Student: The target is ribonuclease HI from an unclassified Mycobacterium: MTDVVVIHTDGGCRPNPGPGGWGAVLRMRQHVREMCGGEAGSTSNNRMELTAPIMALEALTRPVSVHLYTDSTYVRNGITQWVAGWERNGWLTAAKQPVKNVDLWQRLQIACARHQVEWFWVKG

The starting antibody Fv, numbered sequentially along each chain, is: VH: EVQLVESGGGLVQPGGSLRLSCAASGFTVRTRVMHWVRQAPGKGLEWVASIILLADETSYADSVKGRFTISADTSKNTAYLQMNSLRAEDTAVYYCARLLLGLLRFYNGLDYWGQGTLVTVSS VL: DIQMTQSPSSLSASVGDRVTITCRASQSINSRLAWYQQKPGKAPKLLIYSADTLQSGVPSRFSGSRSGTDFTLTISSLQPEDFATYYCQQSLKGIGPWTFGQGTKVEIK

Computed backbone of the complex, before any changes:
């Protein structure tokens, strides 16, 4: 009897790099909630694609089950391939430089830990 | 290398208080979820409490609600368990542990544990 | 509150045996179950999370499975270092409340 919140996310910059935006649509049963935001300063597609799921998950006020859809190859590769290695090596590249967007990756890990999140990749 | 070291256990009378510490190295407690789990002598494991600092969220077992408080100090990279109004049934080895974080599957395991600190509540 | 009932409470086995330990949840917990190994005087060690996913560094002779609310830890060929107590643990709600099973002690026959 556990309800599932279905979330679809999107993000990008126009121009890229440049000002960016993100959006999310959250659905549970008969309720639909739309969220969006922007960044006026210079940002990137990747940062906006990470920001969308973070903002959507943080907006949920209680722990819930979530089916989270993204069309971002960057987000998918991070969650399926890269983050485990980065956790082990302290978030460093081979050149011992900080991995890009560590701040958002770590924020996403905590947002997911609050909930029961399952990821779904979709074509854009 | 990830390491957790508990301290602060000891002998205390019923009704007394103790504060346990869990010093972490190899990771930052601020970006993790920390747990306390206890084990009475000769008994099984019992989950006690958890904290997410970034979300300002805590959770407690019913057996300790209102008596125990989990907290953390990011400047010392240390989690704490303040135990008040102690009872004989609180006698246990207390472990701190951290939640396994990843993004692909549901997270439900404690991947690193300290070696524990013994709390004895006795007259 | 979600009760986790382990069986058996203890068992005796020989090196090389196939060992099966079960854990039943009092309600649906999806796949939010972990298995731990604990040796005397030591902290528990995570073996399996998400019901069937082997933790890094854990030997492949360990496996987990789920059928509804019934969960199974299997050791395909018991080794001398596997004599220990095993616990299941549910984590249906993100950071709690969590509960452990009562434990299963695996002893040398």
């Amino acid at each position: 009897m556990t309800d599932v919140v279905v979330i679809h996310t999107d993000g990008g910059c126009r121009p890229n790099p440049g000002p960016g935006g993100w959006g999310a649509v959250l659905r549970m049963r008969q309720h639909v909630r739309e969220m969006c935001g922007g960044e006026a300063g210079s940002t990137s597609n990747n940062r906006m694609e990470l920001t969308a799921p973070i903002m959507a998950l943080e907006a949920l006020t209680r722990p819930v089950s979530v089916h989270l859809y993204t069309d971002s190859t960057y987000v998918r590769n991070g969650i399926t391939q890269w983050v485990a290695g980065w956790e082990r090596n302290g978030w460093l590249t081979a050149a011992k430089q900080p991995v890009k967007n560590v701040d958002l990756w770590q924020r996403l890990q905590i947002a997911c830990a609050r909930h029961q999140v399952e990821w779904f990749w979709v074509k854009g | 290398e990830v390491q957790l070291v508990e301290s602060g256990g000891g002998l205390v009378q019923p009704g007394g208080s103790l504060r346990l510490s869990c010093a972490a190295s190899g990771f930052t407690v601020r970006t993790r979820v920390m747990h306390w789990v206890r084990q009475a002598p000769g008994k099984g494991l019992e989950w006690v409490a958890s904290i997410i600092l970034l979300a300002d969220e805590t959770s407690y077992a019913d057996s300790v609600k209102g008596r125990f408080t989990i907290s953390a100090d990011t400047s010392k990279n240390t989690a704490y368990l303040q135990m008040n109004s102690l009872r004989a049934e609180d006698t246990a080895v207390y472990y701190c542990a951290r939640l396994l974080l990843g993004l692909l599957r549901f997270y439900n395991g404690l991947d690193y544990w300290g070696q524990g600190t013994l709390v004895t509540v006795s007259s | 509150d979600i009760q986790m009932t382990q069986s058996p409470s203890s068992l005796s086995a020989s090196v090389g045996d196939r060992v099966t330990i079960t854990c039943r949840a009092s309600q649906s917990i999806n796949s939010r179950l972990a298995w731990y190994q604990q040796k005397p005087g030591k902290a528990p060690k995570l073996l399996i999370y998400s019901a069937d996913t082997l933790q890094s560094g854990v030997p492949s002779r360990f496996s987990g499975s789920r059928s509804g609310t019934d969960f199974t830890l299997t050791i395909s060929s018991l080794q001398p270092e596997d004599f220990a107590t095993y616990y299941c643990q549910q984590s249906l709600k993100g950071i709690g409340p969590w509960t452990f099973g009562q434990g299963t002690k695996v002893e040398i026959k």

Tutor: Every structure here is a prediction, and each effect reflects a computed assessment of the interface, not a measurement.

Student: The first mutant changes heavy Thr31 to Val, heavy Ala55 to Leu and light Asn30 to Lys. Heavy Thr31 rests on target Gln106, heavy Ala55 grazes target Arg114, and light Asn30 has no settled partner. What happens?

Tutor: It outperforms the start in silico and becomes the parent sequence. Heavy Val31 stays on Gln106, light Lys30 hydrogen-bonds to target Ser65 and Gln116, and heavy Leu55 reaches target Glu58, Ile110 and Arg114. Leucine plausibly covers surface that alanine leaves bare, though the credit is shared.

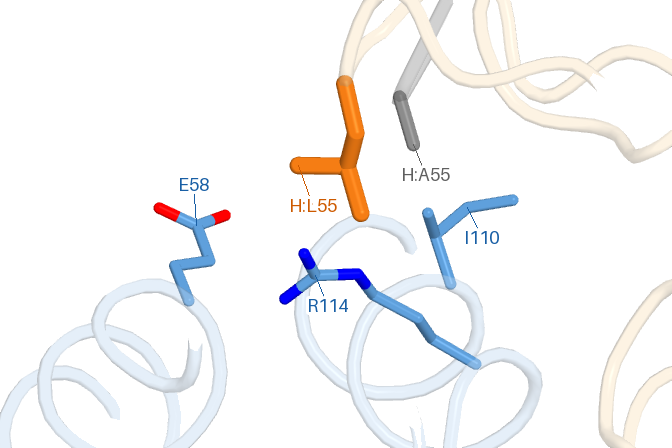
Heavy Ala55 to Leu beside target Glu58, Ile110 and Arg114, with the old side chain gray, the new one orange and target residues blue. In every panel, a dashed line is a polar contact in that particular model; only those that persist from model to model count as bonds in the text.

Student: What about heavy Phe106 to Pro with light Lys93 to Asn? The phenylalanine lies against target Gln116, while the lysine holds nothing consistently.

Tutor: This mutant ranks higher, so both mutations stay. Heavy Pro106 makes no lasting contact and light Lys30 loses its bond to Gln116, but light Asn93 meets target Pro63. That contact may help, or proline may stiffen CDR-H3 usefully.

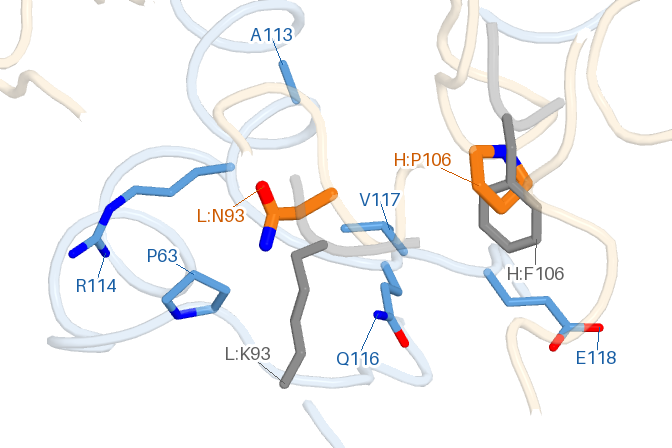
Heavy Phe106 to Pro and light Lys93 to Asn, near target Pro63 and Gln116.

Student: Light Arg32 leans on target Gln116, and light Leu92 brushes it. Suppose we change Arg32 to Lys and Leu92 to Phe?

Tutor: The pair underperforms in silico and is dropped. Both new residues contact Gln116 much as before, but light Asn93 leaves target Pro63. That loss may matter, although new contacts elsewhere blur the explanation.

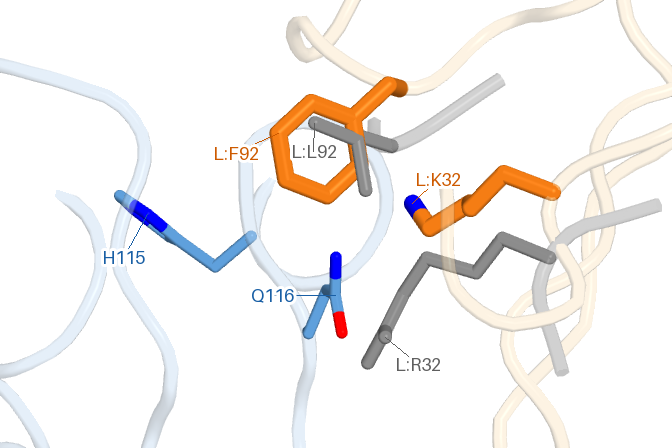
Light Arg32 to Lys and Leu92 to Phe, beside target His115 and Gln116.

Student: In CDR-H3, heavy Leu100 has no regular partner, and heavy Tyr107 touches target Cys112 and Ala113. How do Leu100 to Arg and Tyr107 to Phe fare?

Tutor: The result is expected to be a stronger binder and becomes the parent sequence. Neither new residue touches the target consistently, so contacts don't explain the gain.

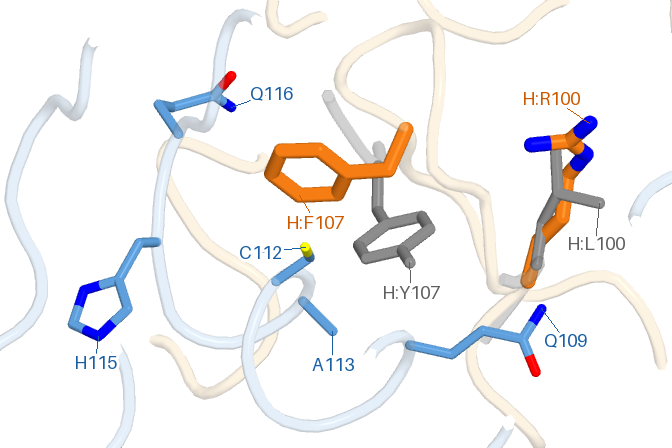
Heavy Tyr107 to Phe and Leu100 to Arg, with target Cys112 and Ala113.

Student: Next come heavy Val31 to Thr, heavy Leu55 to Ile, light Leu92 to Asn and light Gly94 to Val. In order, the old residues touch target Gln106, cover Glu58 and Ile110, skim Gln116, and share a backbone hydrogen bond with Ala113.

Tutor: That mutant ranks far lower, and the parent sequence stands. Heavy Thr31 and light Asn92 keep similar contacts. Heavy Ile55 touches only target Arg114, which heavy Glu57 stops lying against. Light Val94 presses on Ala113 and Arg114 without the backbone bond. Branching close to the backbone may suit neither position 55 nor 94.

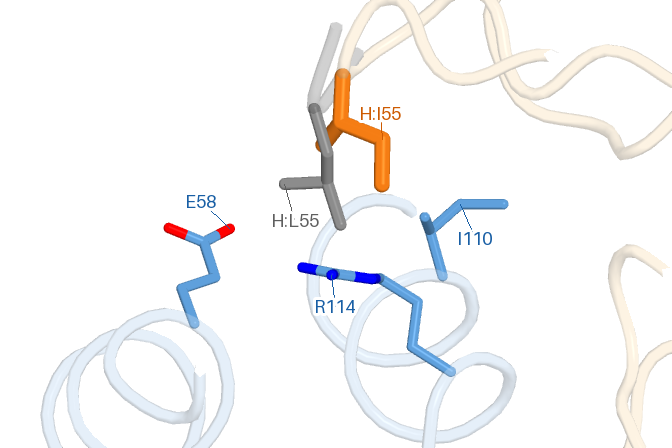
Heavy Leu55 to Ile, with target Glu58, Ile110 and Arg114.

Student: Consider heavy Val31 to Asn, Leu55 to Val and Pro106 to Leu, plus light Arg32 to Phe. The first two sit on target Gln106 and on Glu58 and Ile110, the proline is free, and the arginine hydrogen-bonds to Gln116.

Tutor: We expect a much weaker binder and keep none of these. The prediction cannot place the antibody reliably, so there are no new contacts to read. Shortening heavy Leu55 and removing light Arg32's hydrogen-bond donors are both plausible costs.

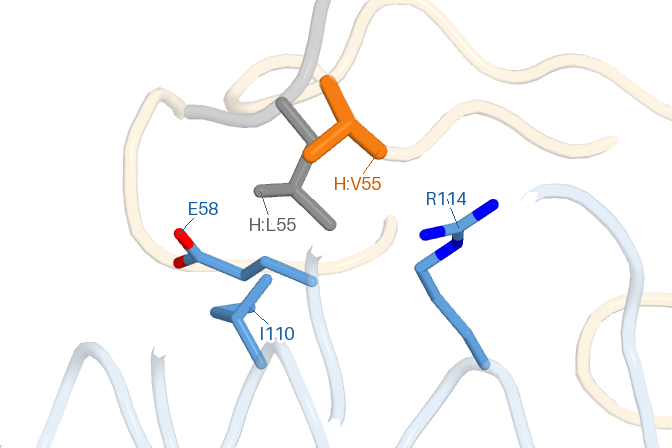
Heavy Leu55 to Val, with target Glu58, Ile110 and Arg114.

Student: And heavy Leu55 to Asn with light Asn93 to Leu? The leucine covers target Glu58 and Ile110, and the asparagine touches Pro63.

Tutor: This swap underperforms badly in silico and is discarded. Both positions lose their hold, and light Gly94's bond to target Ala113 disappears. A small polar amide is probably a poor partner for Ile110, though either mutation could be responsible.

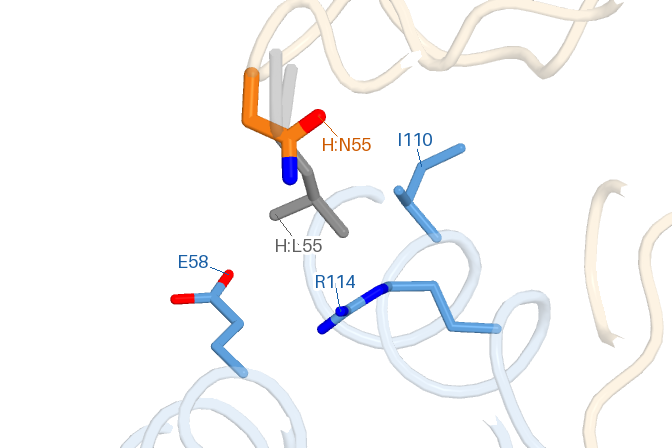
Heavy Leu55 to Asn, with target Glu58, Ile110 and Arg114.

Student: Heavy Leu101 lies on target Gln109, and heavy Leu104 on Ile79 and Thr80. What follows from Leu101 to Asn and Leu104 to Phe?

Tutor: A far lower rank, so both leucines remain. Heavy Phe104 keeps the same partners, and heavy Asn101 even adds a hydrogen bond to Gln109. Such a bond may not repay the lost nonpolar surface, since amides already bond well with water; alternatively, the ring may fit poorly.

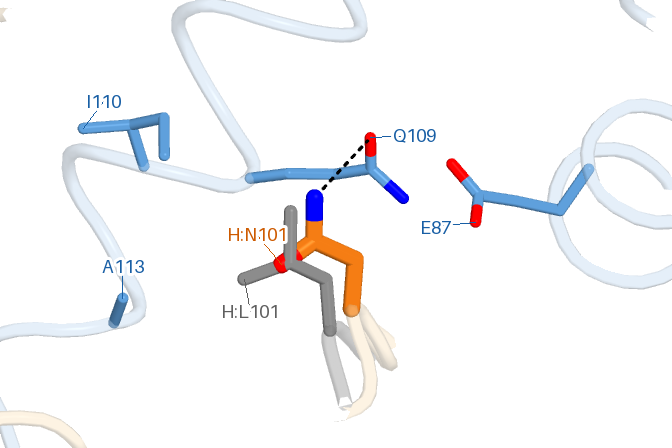
Heavy Leu101 to Asn, near target Gln109, Ile110 and Ala113.

Student: On the light chain, take Lys30 to His, Asn93 to Tyr and Gly94 to Asn. These currently graze target Ser65, touch Pro63 and bond to Ala113's backbone, respectively.

Tutor: The mutant is expected to be a weaker binder and is set aside. Light His30 skims target Gln116, Tyr93 retains Pro63, and Asn94 touches Ala113 and bonds to its backbone. The original backbone-to-backbone bond is gone, and its replacement may be worth less.

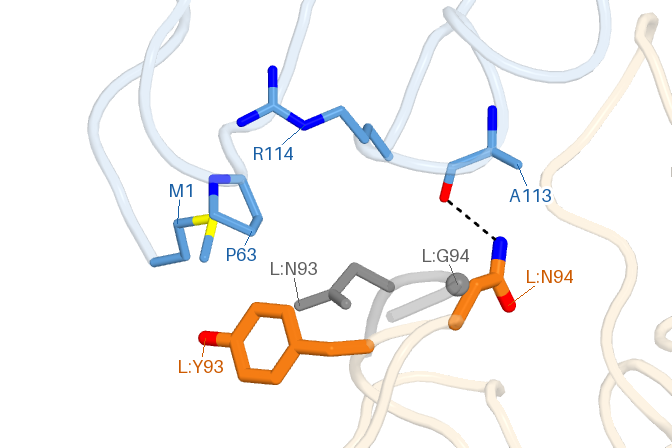
Light Asn93 to Tyr and Gly94 to Asn, near target Pro63, Ala113 and Arg114.

Student: Heavy Glu57 forms a salt bridge with target Arg114, while light Ser91 has no fixed partner. How about Glu57 to Pro and Ser91 to Gly?

Tutor: Together they rank lower and are not kept. Neither new residue engages the target, although light Ile95 now meets Arg114. Losing the charge pair is the likeliest cost, but both mutations could also alter loop shape.

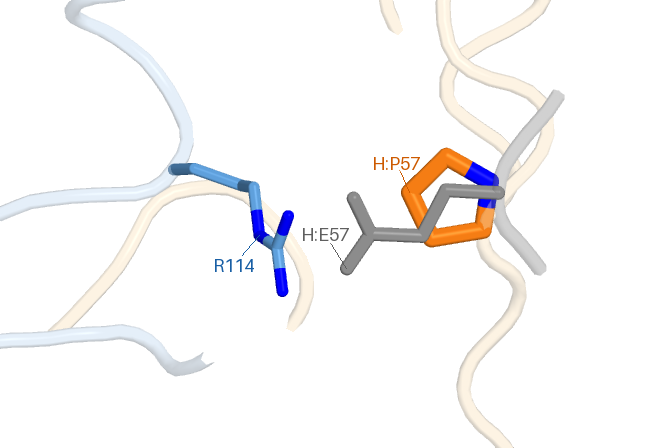
Heavy Glu57 to Pro, beside target Arg114.

Student: What of heavy Leu101 to Met and Phe107 to Leu? The leucine rests on target Gln109, and the phenylalanine makes no persistent contact.

Tutor: The parent sequence stays, as this mutant underperforms in silico. Heavy Leu107 remains unengaged, while Met101 spreads across target Gln109, Ile110 and Ala113 and adds a backbone hydrogen bond to Gln109. Light Gly94 loses its bond to Ala113, however, so the wider reach may disturb the neighboring fit.

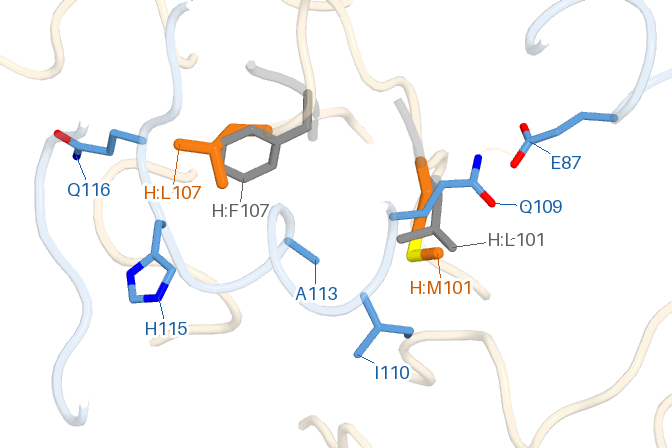
Heavy Leu101 to Met and Phe107 to Leu, near target Gln109, Ile110 and Ala113.

Student: Now heavy Phe107 to Tyr and light Arg32 to Glu. The ring has no stable partner, and the arginine touches and hydrogen-bonds to target Gln116.

Tutor: A weaker binder is expected, so neither is adopted. Heavy Tyr107 gains nothing, and light Glu32 touches Gln116 without bonding. Light Lys30 picks up bonds to target Ser65 and Gln116, but light Gly94's bond to Ala113 goes. The lost bonds may outweigh the new ones.

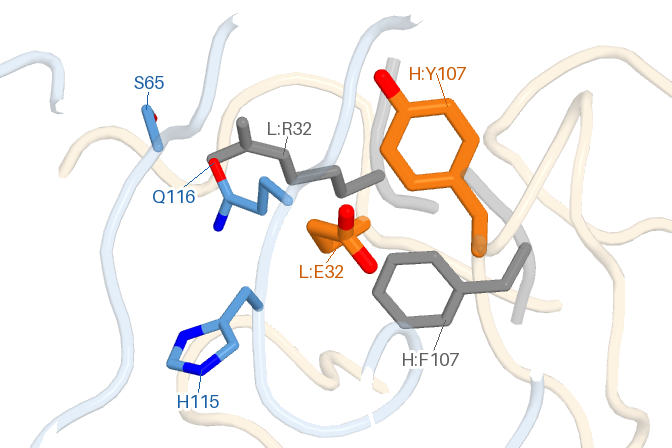
Light Arg32 to Glu and heavy Phe107 to Tyr, with target Ser65, His115 and Gln116.

Student: Heavy Leu103 nestles among target Ile79, Val83, Trp105, Leu108, Gln109 and Cys112, with a backbone bond to Trp119. What if we pair Leu103 to Tyr with heavy Leu101 to Ile, which alters the residue on Gln109?

Tutor: It ranks much lower and is abandoned. Heavy Ile101 still touches Gln109. Heavy Tyr103 keeps most partners and bonds to the backbone of Trp105 and Gln109, but loses the Trp119 bond and the nonpolar contact with Trp105. This largely hydrophobic pocket probably prefers leucine to a longer, polar-tipped ring, though Ile101 may contribute.

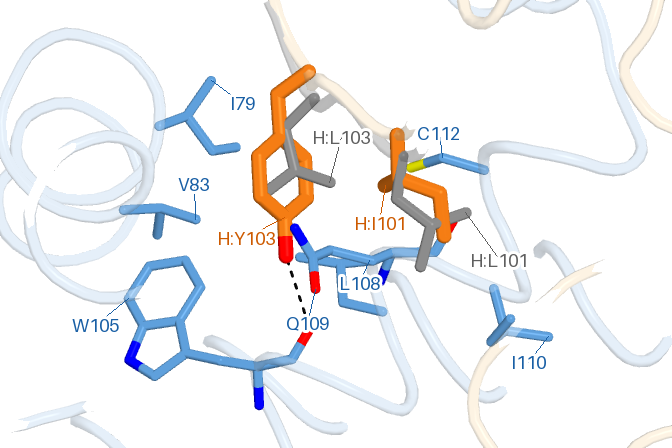
Heavy Leu103 to Tyr and Leu101 to Ile, among target Ile79, Val83, Trp105, Leu108, Gln109 and Cys112.

Student: Take heavy Asn108 to Gly with light Ile29 to Asp, Thr53 to Ser and Leu92 to Tyr. Heavy Asn108 brushes target Ala113, light Leu92 brushes Gln116, and the others have no regular partners.

Tutor: This one outperforms the parent sequence in silico and replaces it. Among the four, only light Tyr92 engages the target, through a backbone hydrogen bond to Gln116. Leucine makes that bond in the starting design too, so the gain may come from loop positioning rather than the ring itself.

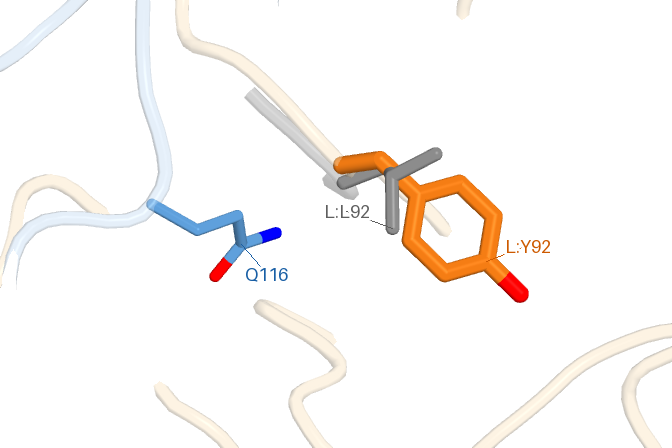
Light Leu92 to Tyr, beside target Gln116.

Student: How about heavy Val31 to Leu, Leu99 to Arg and Leu101 to Tyr, with light Lys30 to Gln? The old residues touch target Gln106, graze Ala113, touch Gln109 and graze Gln116, respectively.

Tutor: The mutant is expected to be a far weaker binder and is dropped. No trustworthy binding arrangement emerges, so the cause is uncertain. Still, every mutant replacing heavy Leu101 ranks lower, suggesting that leucine's shape suits that spot.

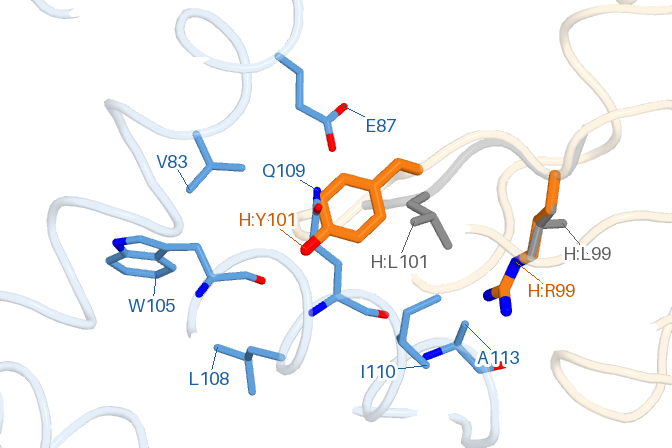
Heavy Leu101 to Tyr and Leu99 to Arg, overlaid on the earlier design's pose, near target Gln109, Ile110 and Ala113.

Student: Which design is best overall?

Tutor: The one that adds heavy Gly108 and light Asp29, Ser53 and Tyr92. It also carries heavy Val31, Leu55, Arg100, Pro106 and Phe107, and light Lys30 and Asn93. It ranks far higher than the start, with a confidently predicted interface: VH: EVQLVESGGGLVQPGGSLRLSCAASGFTVRVRVMHWVRQAPGKGLEWVASIILLLDETSYADSVKGRFTISADTSKNTAYLQMNSLRAEDTAVYYCARLRLGLLRPFGGLDYWGQGTLVTVSS VL: DIQMTQSPSSLSASVGDRVTITCRASQSDKSRLAWYQQKPGKAPKLLIYSADSLQSGVPSRFSGSRSGTDFTLTISSLQPEDFATYYCQQSYNGIGPWTFGQGTKVEIK

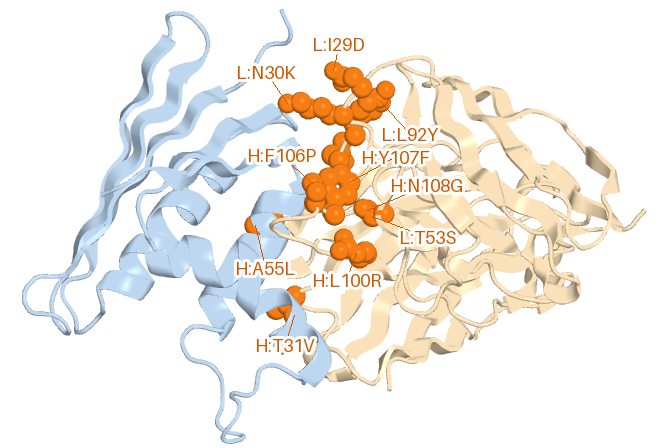
The final complex, with the target pale blue, the binder pale orange and side chains that differ from the start as orange spheres.

Student: What does this target want from a binder?

Tutor: The predictions favor aliphatic side chains against its helices. Heavy Leu103 fills the pocket around target Ile79, Val83 and Trp105, flanked by heavy Leu101 on Gln109 and heavy Leu104 on Ile79 and Thr80. Heavy Ile52, Leu54 and Leu55 cover target Ile110, while heavy Val31 meets Gln106 and heavy Phe107 meets Ala113.

Around these, they favor an acid at heavy 57 for target Arg114, asparagine at light 93 beside Pro63, and backbone bonds from light Gly94 to Ala113 and light Tyr92 to Gln116. They argue against replacing heavy Leu55 or Leu101, putting aromatic rings at heavy 103 or 104, and giving up light Arg32 or Gly94. Because the mutations come in groups, each single preference remains an inference.